# Reshaping a nanobody against a tetratricopeptide repeat protein

The target was a tetratricopeptide repeat protein from Rotaria sordida, possibly just one domain of it, and the binder was a nanobody (VHH). All structures and binding changes here were computed by a model, and none was measured.

Target sequence: MMYFNLARLYYRQENWTTALQIFQKSLNMVFEQDQQHPQLAEICNCLGLTYAHRKDCLKAEHYHRLDVEGAEKILPYDHPDLQRYQYQLEITLLQLNRIGIQHS

Starting nanobody: QVQLQESGGGLVQAGGSLRLSCAASGSSSSFDQAGWYRQAPGKQREFVAISIFRLLDYAGSVKGRFTISRDNAKNTVYLQMNSLEPEDTAVYYCNVEINGDDYWGQGTQVTVSA

Predicted structure:
Amino acid sequence: MMYFNLARLYYRQENWTTALQIFQKSLNMVFEQDQQHPQLAEICNCLGLTYAHRKDCLKAEHYHRLDVEGAEKILPYDHPDLQRYQYQLEITLLQLNRIGIQHS
Amino acid sequence: QVQLQESGGGLVQAGGSLRLSCAASGSSSSFDQAGWYRQAPGKQREFVAISIFRLLDYAGSVKGRFTISRDNAKNTVYLQMNSLEPEDTAVYYCNVEINGDDYWGQGTQVTVSA
């Protein structure tokens, strides 16, 4: 909970390394409380965005797959958050194609 | 300075099993993430499996056949590969992240003969 807001502050400062570390702590804490917690999708989305800024498109794609899959379990197909997550996954897959890296 | 040592590769017949290991030395911190990727000759490197704390994810082509696990006390990640197929032939790379820093293994060859 507290770690999520702190990570976002570092993200806005473009301190990607620190933001990643704190987002990862937030993910672990929320997951340990509830493996289906609604916030898990948003934390994964933030991790995906942050890895994309670090130019780690493979890890960005992993986290964006997790955010889409998590959100699909609890959100309707036309929910704006799910659409946003799906859009970010699509952008990441296009970036992977441009650099020649494949994910199944 | 973190160093990764991969082991467990080799030649196996289709239907067989192998277990890959990737051990980190030079760090007292455990993995934030650990995963496996592979690259077949003439192809792009592709995702196989990842462990993000207790979240696990697999490529569709290996789901149900491969299992990622890790031993945090030994700073080691494993890939148990069952029901191997010739299409699994590749160089397998481990990837770990420790305190925001990214490390790759040197790769280990897995060859599955028909």

Residues are numbered sequentially along each chain, without an antibody numbering scheme.

The starting design lay across a largely helical face of the target. In CDR2, Ile50 and Ile52 rested on the target's His62 and Tyr63 respectively, Phe53 on its Gln24 and Asn28, and Arg54 and Leu55 on its Phe31. Gln33 in CDR1 hydrogen-bonded to the target's Tyr51 and Tyr63. In CDR3, Asn95, Glu97 and Asp102 gathered around the target's Lys59, while framework residues Tyr37 and Phe47 met the target's Leu58 and His62.

Each variant was built on the best design so far, called the working design, and compared with it. Swaps always refer to nanobody residues.

## Leu55 to Phe

The predicted outcome of Leu55 to Phe was a large improvement in target engagement. Leucine at this CDR2 position had touched the target's Leu27 and Phe31. Phenylalanine kept both and reached Leu66, so its broad ring probably covered this hydrophobic patch more fully. Elsewhere, the nanobody's Asp32 gained a hydrogen bond to the target's Gln21, its Arg45 met Leu58, and its Ile50 met Tyr63. This variant became the working design.

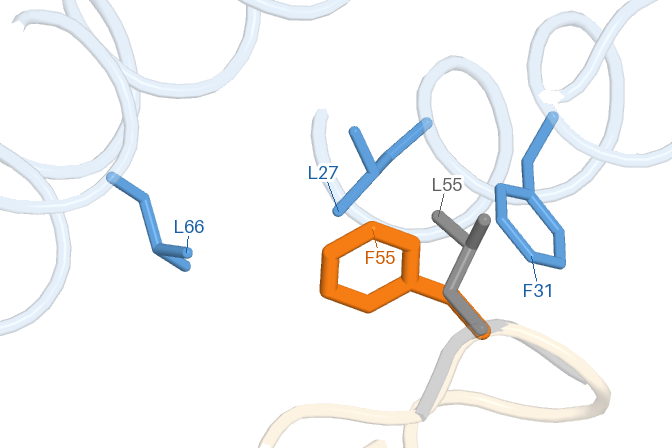
Leu55 to Phe beside the target's Leu27, Phe31 and Leu66, with the old binder laid onto the new pose, the old side chain gray, the new one orange and target residues blue. In every panel, a dashed line is a polar contact in that particular model; only those that persist from model to model count as bonds in the text.

## Gln33 to Glu and Phe53 to Gly

Swapping Gln33 to Glu and Phe53 to Gly worsened predicted binding. Glu33 kept glutamine's hydrogen bonds to the target's Gln24, Tyr51 and Tyr63 and added a salt bridge to Lys59. Gly53 gave up the ring's contact with the target's Lys25 and only grazed Asn28. The nanobody's Glu97 gained a salt bridge to the target's Arg54, but its Asp57 lost a hydrogen bond to His62. New charge pairs did not guarantee a gain, and the variant was dropped.

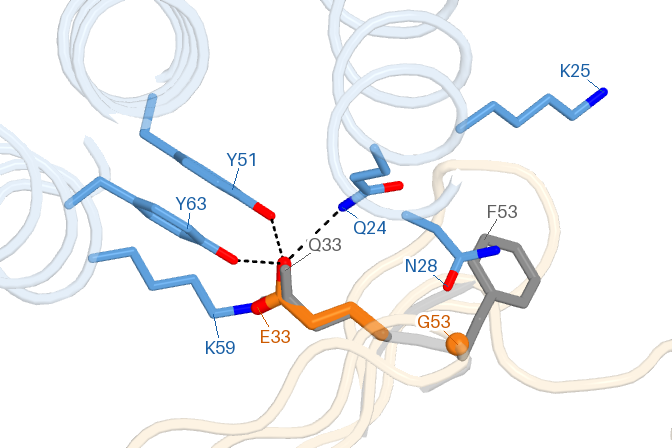
Gln33 to Glu and Phe53 to Gly, with the target's Gln24, Lys25, Asn28, Tyr51, Lys59 and Tyr63.

## Phe53 to Gly

Against the working design, Phe53 to Gly alone was roughly a wash for predicted binding. The ring's contacts with the target's Lys25 and Asn28 again all but vanished, suggesting that they were worth little. That points to Glu33, alone or in combination, as the previous variant's problem, perhaps because a charge is costly to bury. The working design kept Phe53.

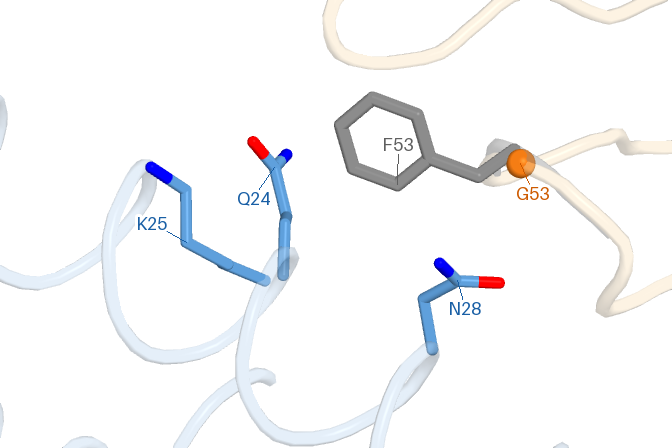
Phe53 to Gly, with the target's Gln24, Lys25 and Asn28.

## Asp102 to Ser

For modelled binding, Asp102 to Ser was detrimental. The CDR3 aspartate had formed a salt bridge with the target's Lys59 while sitting near the like-charged Asp56. Serine scarcely reached the target, and the nanobody's Gln33 lost its hydrogen bond to the target's Gln24. The attraction apparently outweighed the repulsion, and Asp102 stayed.

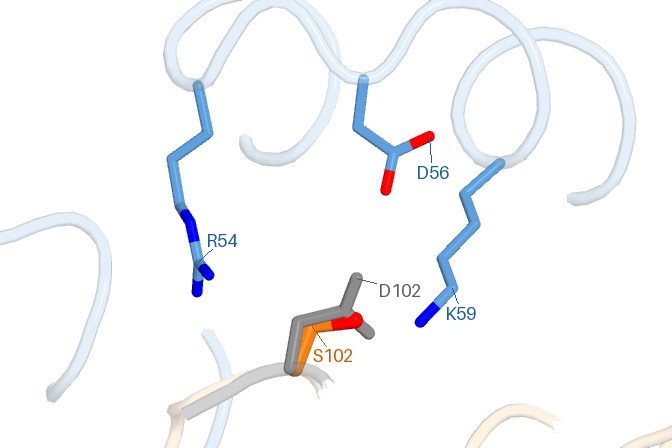
Asp102 to Ser, with the target's Arg54, Asp56 and Lys59.

## Ile50 to Leu and Asp102 to Met

The swaps Ile50 to Leu and Asp102 to Met seemed to hurt predicted binding badly. The complex could not be modelled with confidence, so the new contacts are unknown. Ile50 had rested on the target's His62 and Tyr63, and methionine could not replace the salt bridge to Lys59. Either swap may have contributed, and neither was kept.

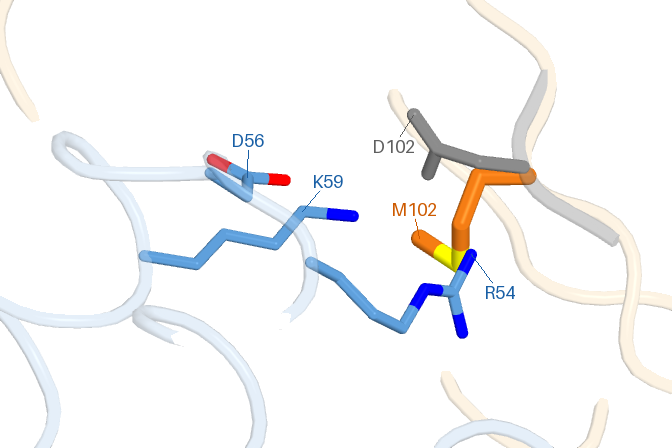
Asp102 to Met near the target's Arg54, Asp56 and Lys59, with the variant laid onto the earlier design's pose.

## Phe53 to Ile and Phe55 to Met

With Phe53 to Ile and Phe55 to Met, the nanobody was expected to bind far worse. Ile53 touched the target's Asn28 but not Lys25. Met55 held the target's Leu27 and Phe31 but lost Leu66, and nearby CDR2 contacts also fell away. Since position 53 had tolerated glycine, losing the ring at 55 was the likelier cause, though the pair could not prove it. Both phenylalanines stayed.

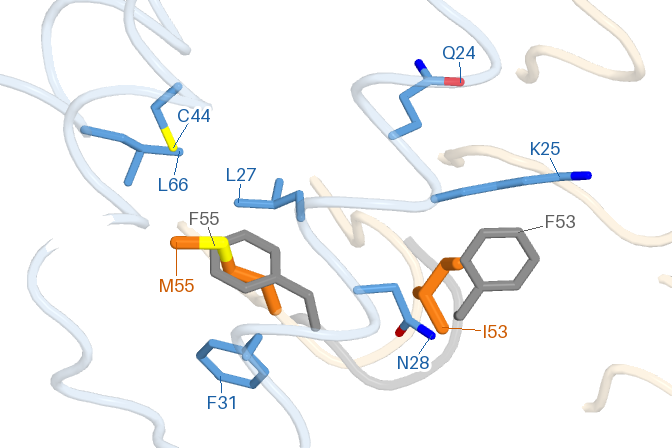
Phe53 to Ile and Phe55 to Met, with the target's Gln24, Lys25, Leu27, Asn28, Phe31, Cys44 and Leu66.

## Arg54 to Lys

The result of Arg54 to Lys was a loss in predicted engagement. Like arginine, lysine lay against the target's Glu32, formed a salt bridge with it and hydrogen-bonded through its backbone to Asn28. The nanobody's Ile50 lost touch with the target's Tyr63, but the local contacts did not explain the loss. The swap was set aside.

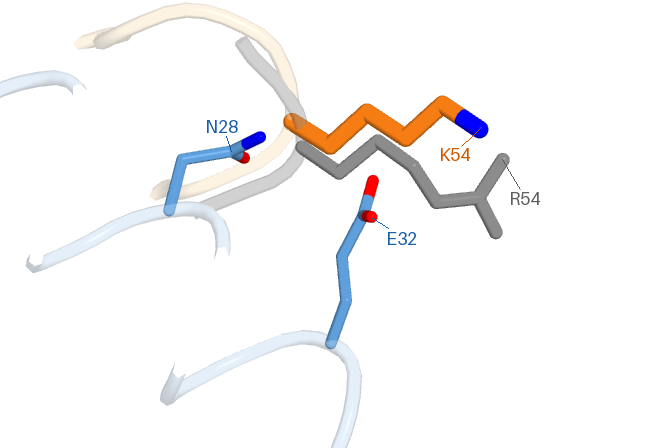
Arg54 to Lys, with the target's Asn28 and Glu32.

## Ile52 to Val and Asn99 to Lys

When Ile52 went to Val and Asn99 to Lys, computed binding improved. Ile52 had touched the target's Gln24 and Tyr63, whereas the shorter valine sat against Gln24 and Leu27. The nanobody's Gln33 now leaned on Tyr63 and its Phe53 on Gln24, suggesting a closer fit. Position 99 in CDR3 made only glancing contact before and after. The pair alone could not assign credit, and both swaps entered the working design.

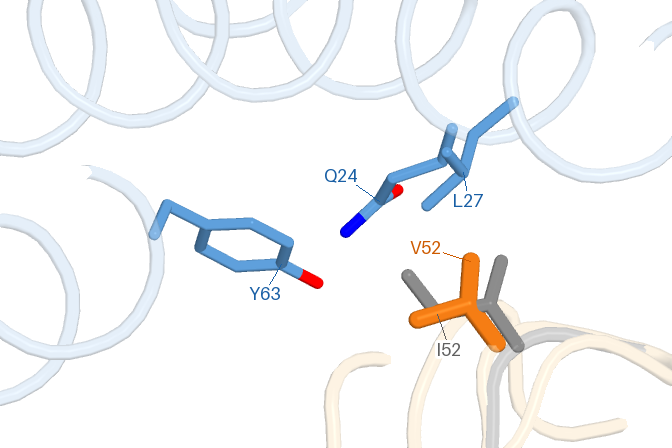
Ile52 to Val, with the target's Gln24, Leu27 and Tyr63.

## Val52 to Gln

Relative to the new working design, Val52 to Gln brought a large predicted loss. Glutamine hydrogen-bonded to the target's Tyr63 and the backbone of Gln24, but lost Leu27. The nanobody's Gln33 lost its bond to the target's Gln24, and its Phe53 left Gln24 and Lys25. The longer polar side chain probably made its bonds at its neighbours' expense, and it was dropped.

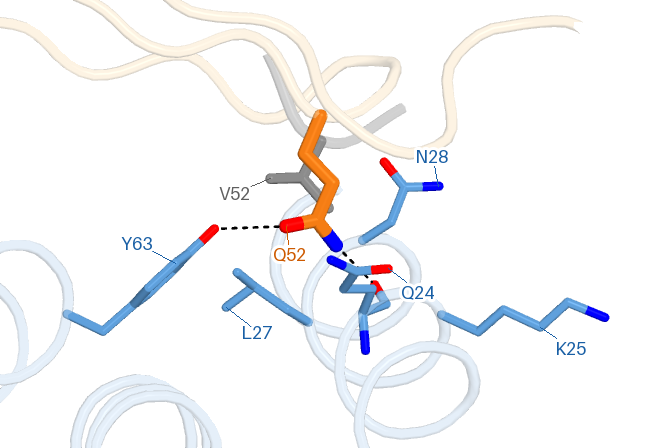
Val52 to Gln, with the target's Gln24, Lys25, Leu27, Asn28 and Tyr63.

## Val52 to Ile and Phe55 to Leu

For predicted binding, Val52 to Ile with Phe55 to Leu was strongly detrimental. With these starting residues restored, position 52 touched only the target's Tyr63 and position 55 only Phe31. Neither reached the target's Leu27, so the hydrophobic patch appeared poorly covered, and Lys99 did not make up for it. The working design stood.

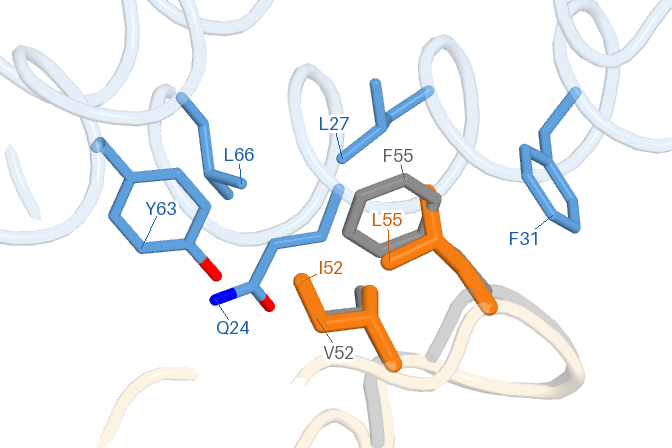
Val52 to Ile and Phe55 to Leu, with the target's Gln24, Leu27, Phe31, Tyr63 and Leu66.

## Arg54 to Val and Glu97 to Thr

The combination of Arg54 to Val and Glu97 to Thr appeared to hurt greatly in the model, which found no reliable placement for the nanobody. Arg54 had paired with the target's Glu32. Glu97 had paired with the target's Lys59 and hydrogen-bonded to Gln24 and Tyr51. Removing both charges plausibly loosened CDR2 and CDR3 at once, and the variant was discarded.

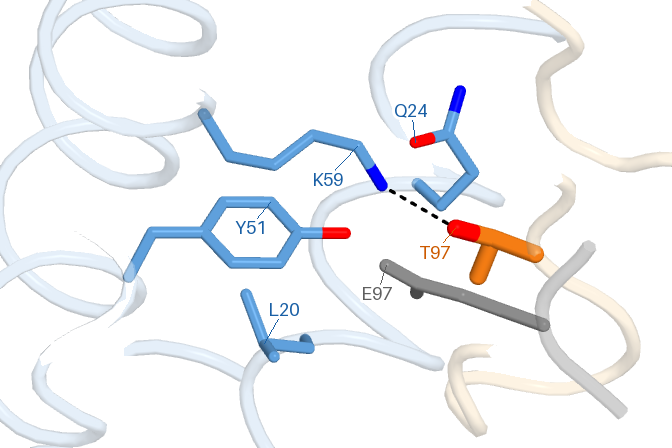
Glu97 to Thr, with the target's Leu20, Gln24, Tyr51 and Lys59.

## Val52 to Ile

Given Val52 to Ile alone, the nanobody was predicted to bind far worse. Isoleucine traded the target's Leu27 for Tyr63, and the contacts that the nanobody's Gln33 and Phe53 had gained alongside valine disappeared. Because Lys99 remained, this variant singled out valine as the likely source of the earlier gain. One extra carbon seemed enough to spoil the fit, so Val52 stayed.

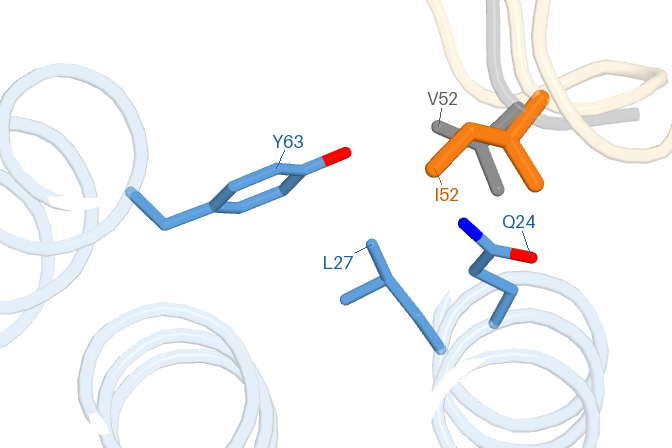
Val52 to Ile, with the target's Gln24, Leu27 and Tyr63.

## Phe55 to Leu and Gly100 to Lys

The computed outcome of Phe55 to Leu with Gly100 to Lys was a large loss of engagement, and the pose was too uncertain to read. Leucine had already proved the poorer choice at 55. Gly100 in CDR3 had made a backbone hydrogen bond to the target's Arg54, and a lysine there might have repelled that arginine or strained the loop. The effects could not be separated, and neither swap was kept.

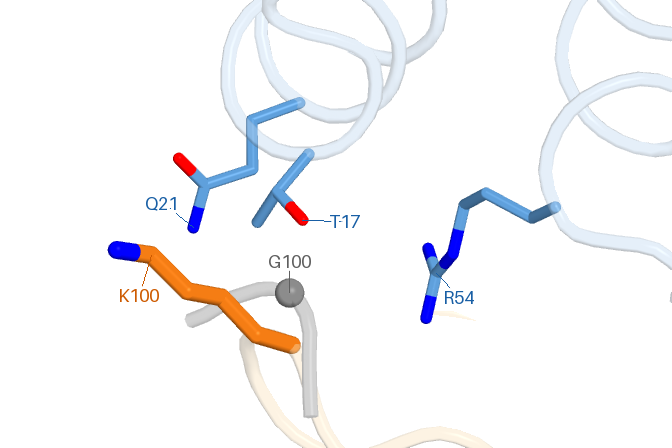
Gly100 to Lys, with the target's Thr17, Gln21 and Arg54.

## Ile50 to Phe and Glu97 to Asp

After Ile50 to Phe and Glu97 to Asp, modelled binding worsened sharply. Phe50 added the target's Leu66 to His62 and Tyr63, but the nanobody's Val52 lost Leu27. Asp97 kept the charge yet lost the hydrogen bonds to the target's Gln24 and Tyr51 and the salt bridge to Lys59. Crowding at 50 and insufficient reach at 97 were both plausible, and the pair was dropped.

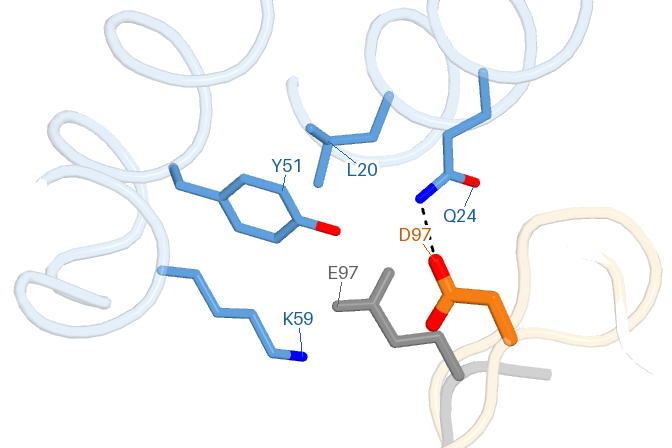
Glu97 to Asp, with the target's Leu20, Gln24, Tyr51 and Lys59.

## Val52 to Tyr and Phe53 to Gln

Compared with the working design, Val52 to Tyr with Phe53 to Gln gave a large predicted loss. Tyr52 left the target's Leu27 and lay along Gln24, Lys25 and Asn28, the surface Phe53 had covered. Gln53 hydrogen-bonded to Asn28, while the nanobody's Asp57 lost its bond to the target's His62. Tyrosine was probably too large for valine's site, though it was not tested alone. The working design stood.

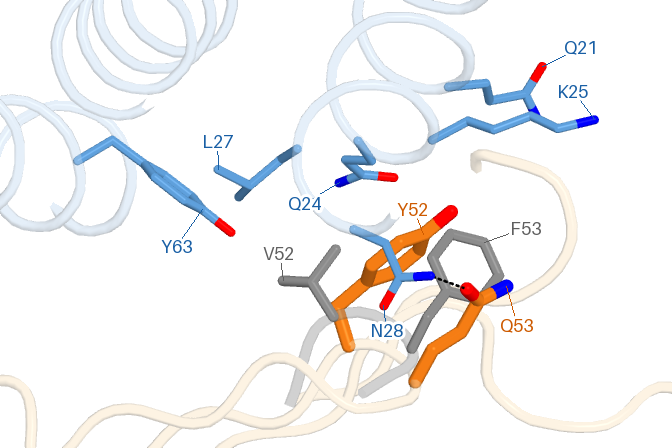
Val52 to Tyr and Phe53 to Gln, with the target's Gln21, Gln24, Lys25, Leu27, Asn28 and Tyr63.

## Phe55 to Ile

For expected binding, Phe55 to Ile was highly detrimental. Isoleucine touched the target's Leu27 and Phe31 but missed Leu66, and the nanobody's Val52 lost both Gln24 and Leu27. Hydrophobicity alone was evidently insufficient: the ring seemed to span the patch and help seat the loop. Phe55 stayed.

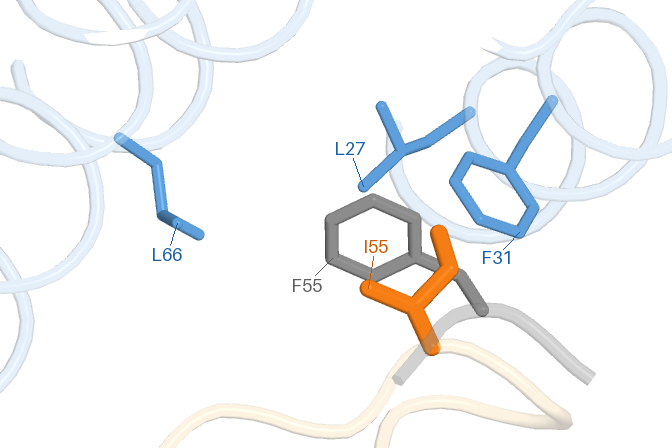
Phe55 to Ile, with the target's Leu27, Phe31 and Leu66.

## Asp32 to Gly and Ile50 to Tyr

The swaps Asp32 to Gly and Ile50 to Tyr seemed to do great harm to predicted binding and left no trustworthy pose. Asp32 in CDR1 had by then only brushed the target's Gln21 and Gln24. Tyrosine may have been too bulky against the target's His62 and Tyr63, or glycine may have loosened CDR1. Neither was carried forward.

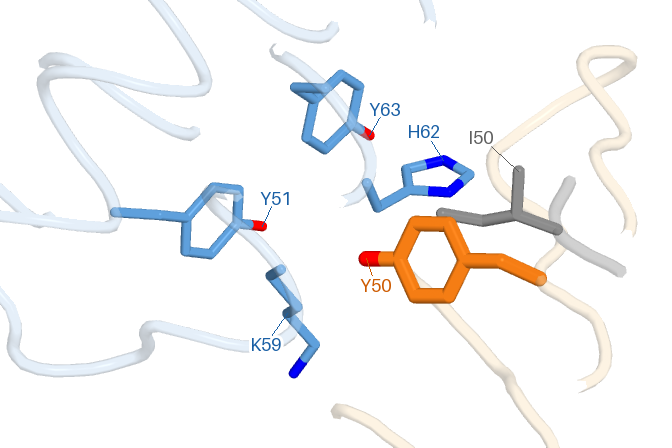
Ile50 to Tyr, with the target's Tyr51, Lys59, His62 and Tyr63.

## Arg54 to Tyr

With Arg54 to Tyr, the nanobody was expected to bind much worse. Tyrosine kept the backbone hydrogen bond to the target's Asn28 and still lay against Glu32, but could not form the salt bridge. The nanobody's Phe53 also lost the target's Gln24 and Lys25. The positive charge probably helped anchor the loop, and the swap was dropped.

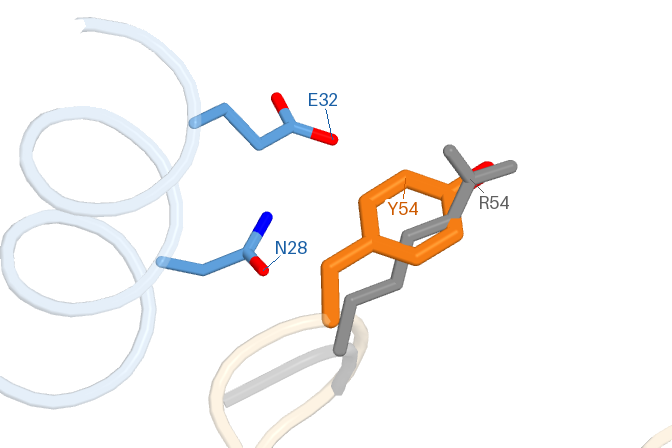
Arg54 to Tyr, with the target's Asn28 and Glu32.

## Ile50 to Val and Arg54 to Lys

The predicted outcome of Ile50 to Val with Arg54 to Lys was an improvement. Val50 kept the target's His62 and released Tyr63. Lys54 preserved the backbone bond to the target's Asn28 and the salt bridge to Glu32, though it no longer lay against that glutamate. These contacts did not explain the gain. Lysine alone had been unfavorable in an earlier background, hinting that Val50 or the changed surroundings mattered, but Val50 was never isolated. Both swaps were kept.

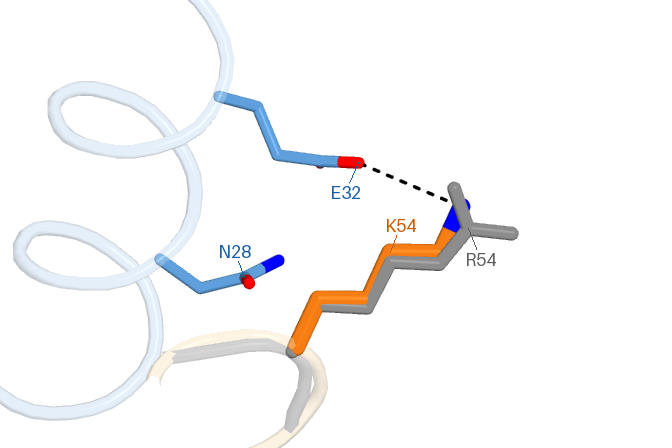
Arg54 to Lys, with the target's Asn28 and Glu32.

## The resulting design

That variant was the best overall, carrying Ile50 to Val, Ile52 to Val, Arg54 to Lys, Leu55 to Phe and Asn99 to Lys. It was predicted to bind far better than the start, with a confidently modelled interface.

Final nanobody: QVQLQESGGGLVQAGGSLRLSCAASGSSSSFDQAGWYRQAPGKQREFVAVSVFKFLDYAGSVKGRFTISRDNAKNTVYLQMNSLEPEDTAVYYCNVEIKGDDYWGQGTQVTVSA

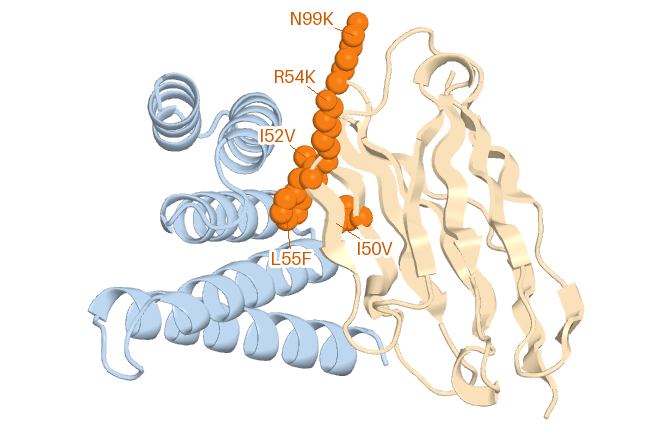
The whole final complex, with the target pale blue, the binder pale orange and side chains that differ from the start as orange spheres.

## What this target wants from a binder

In CDR2, the predictions favored phenylalanine at 55, spanning the target's Leu27, Phe31 and Leu66, and a compact valine at 52 against Gln24 and Leu27. Position 54 appeared to need a positive charge facing the target's Glu32, with the choice of arginine or lysine depending on context. Valine suited position 50 in the best design, while position 53 tolerated losing its ring.

Around the target's Lys59, the predictions favored keeping the nanobody's Asp102 and Glu97, the latter long enough to reach Gln24 and Tyr51 too, although it was only ever swapped in pairs. A neutral Gln33 seemed preferable for bonding to the target's Gln24, Tyr51 and Tyr63.

The predictions argued against aliphatic side chains at 55, anything larger than valine at 52 and removal of the salt-bridging charges. Paired swaps also cast doubt on aromatic rings at 50. Added hydrogen bonds or salt bridges were no bargain when neighbouring contacts were lost.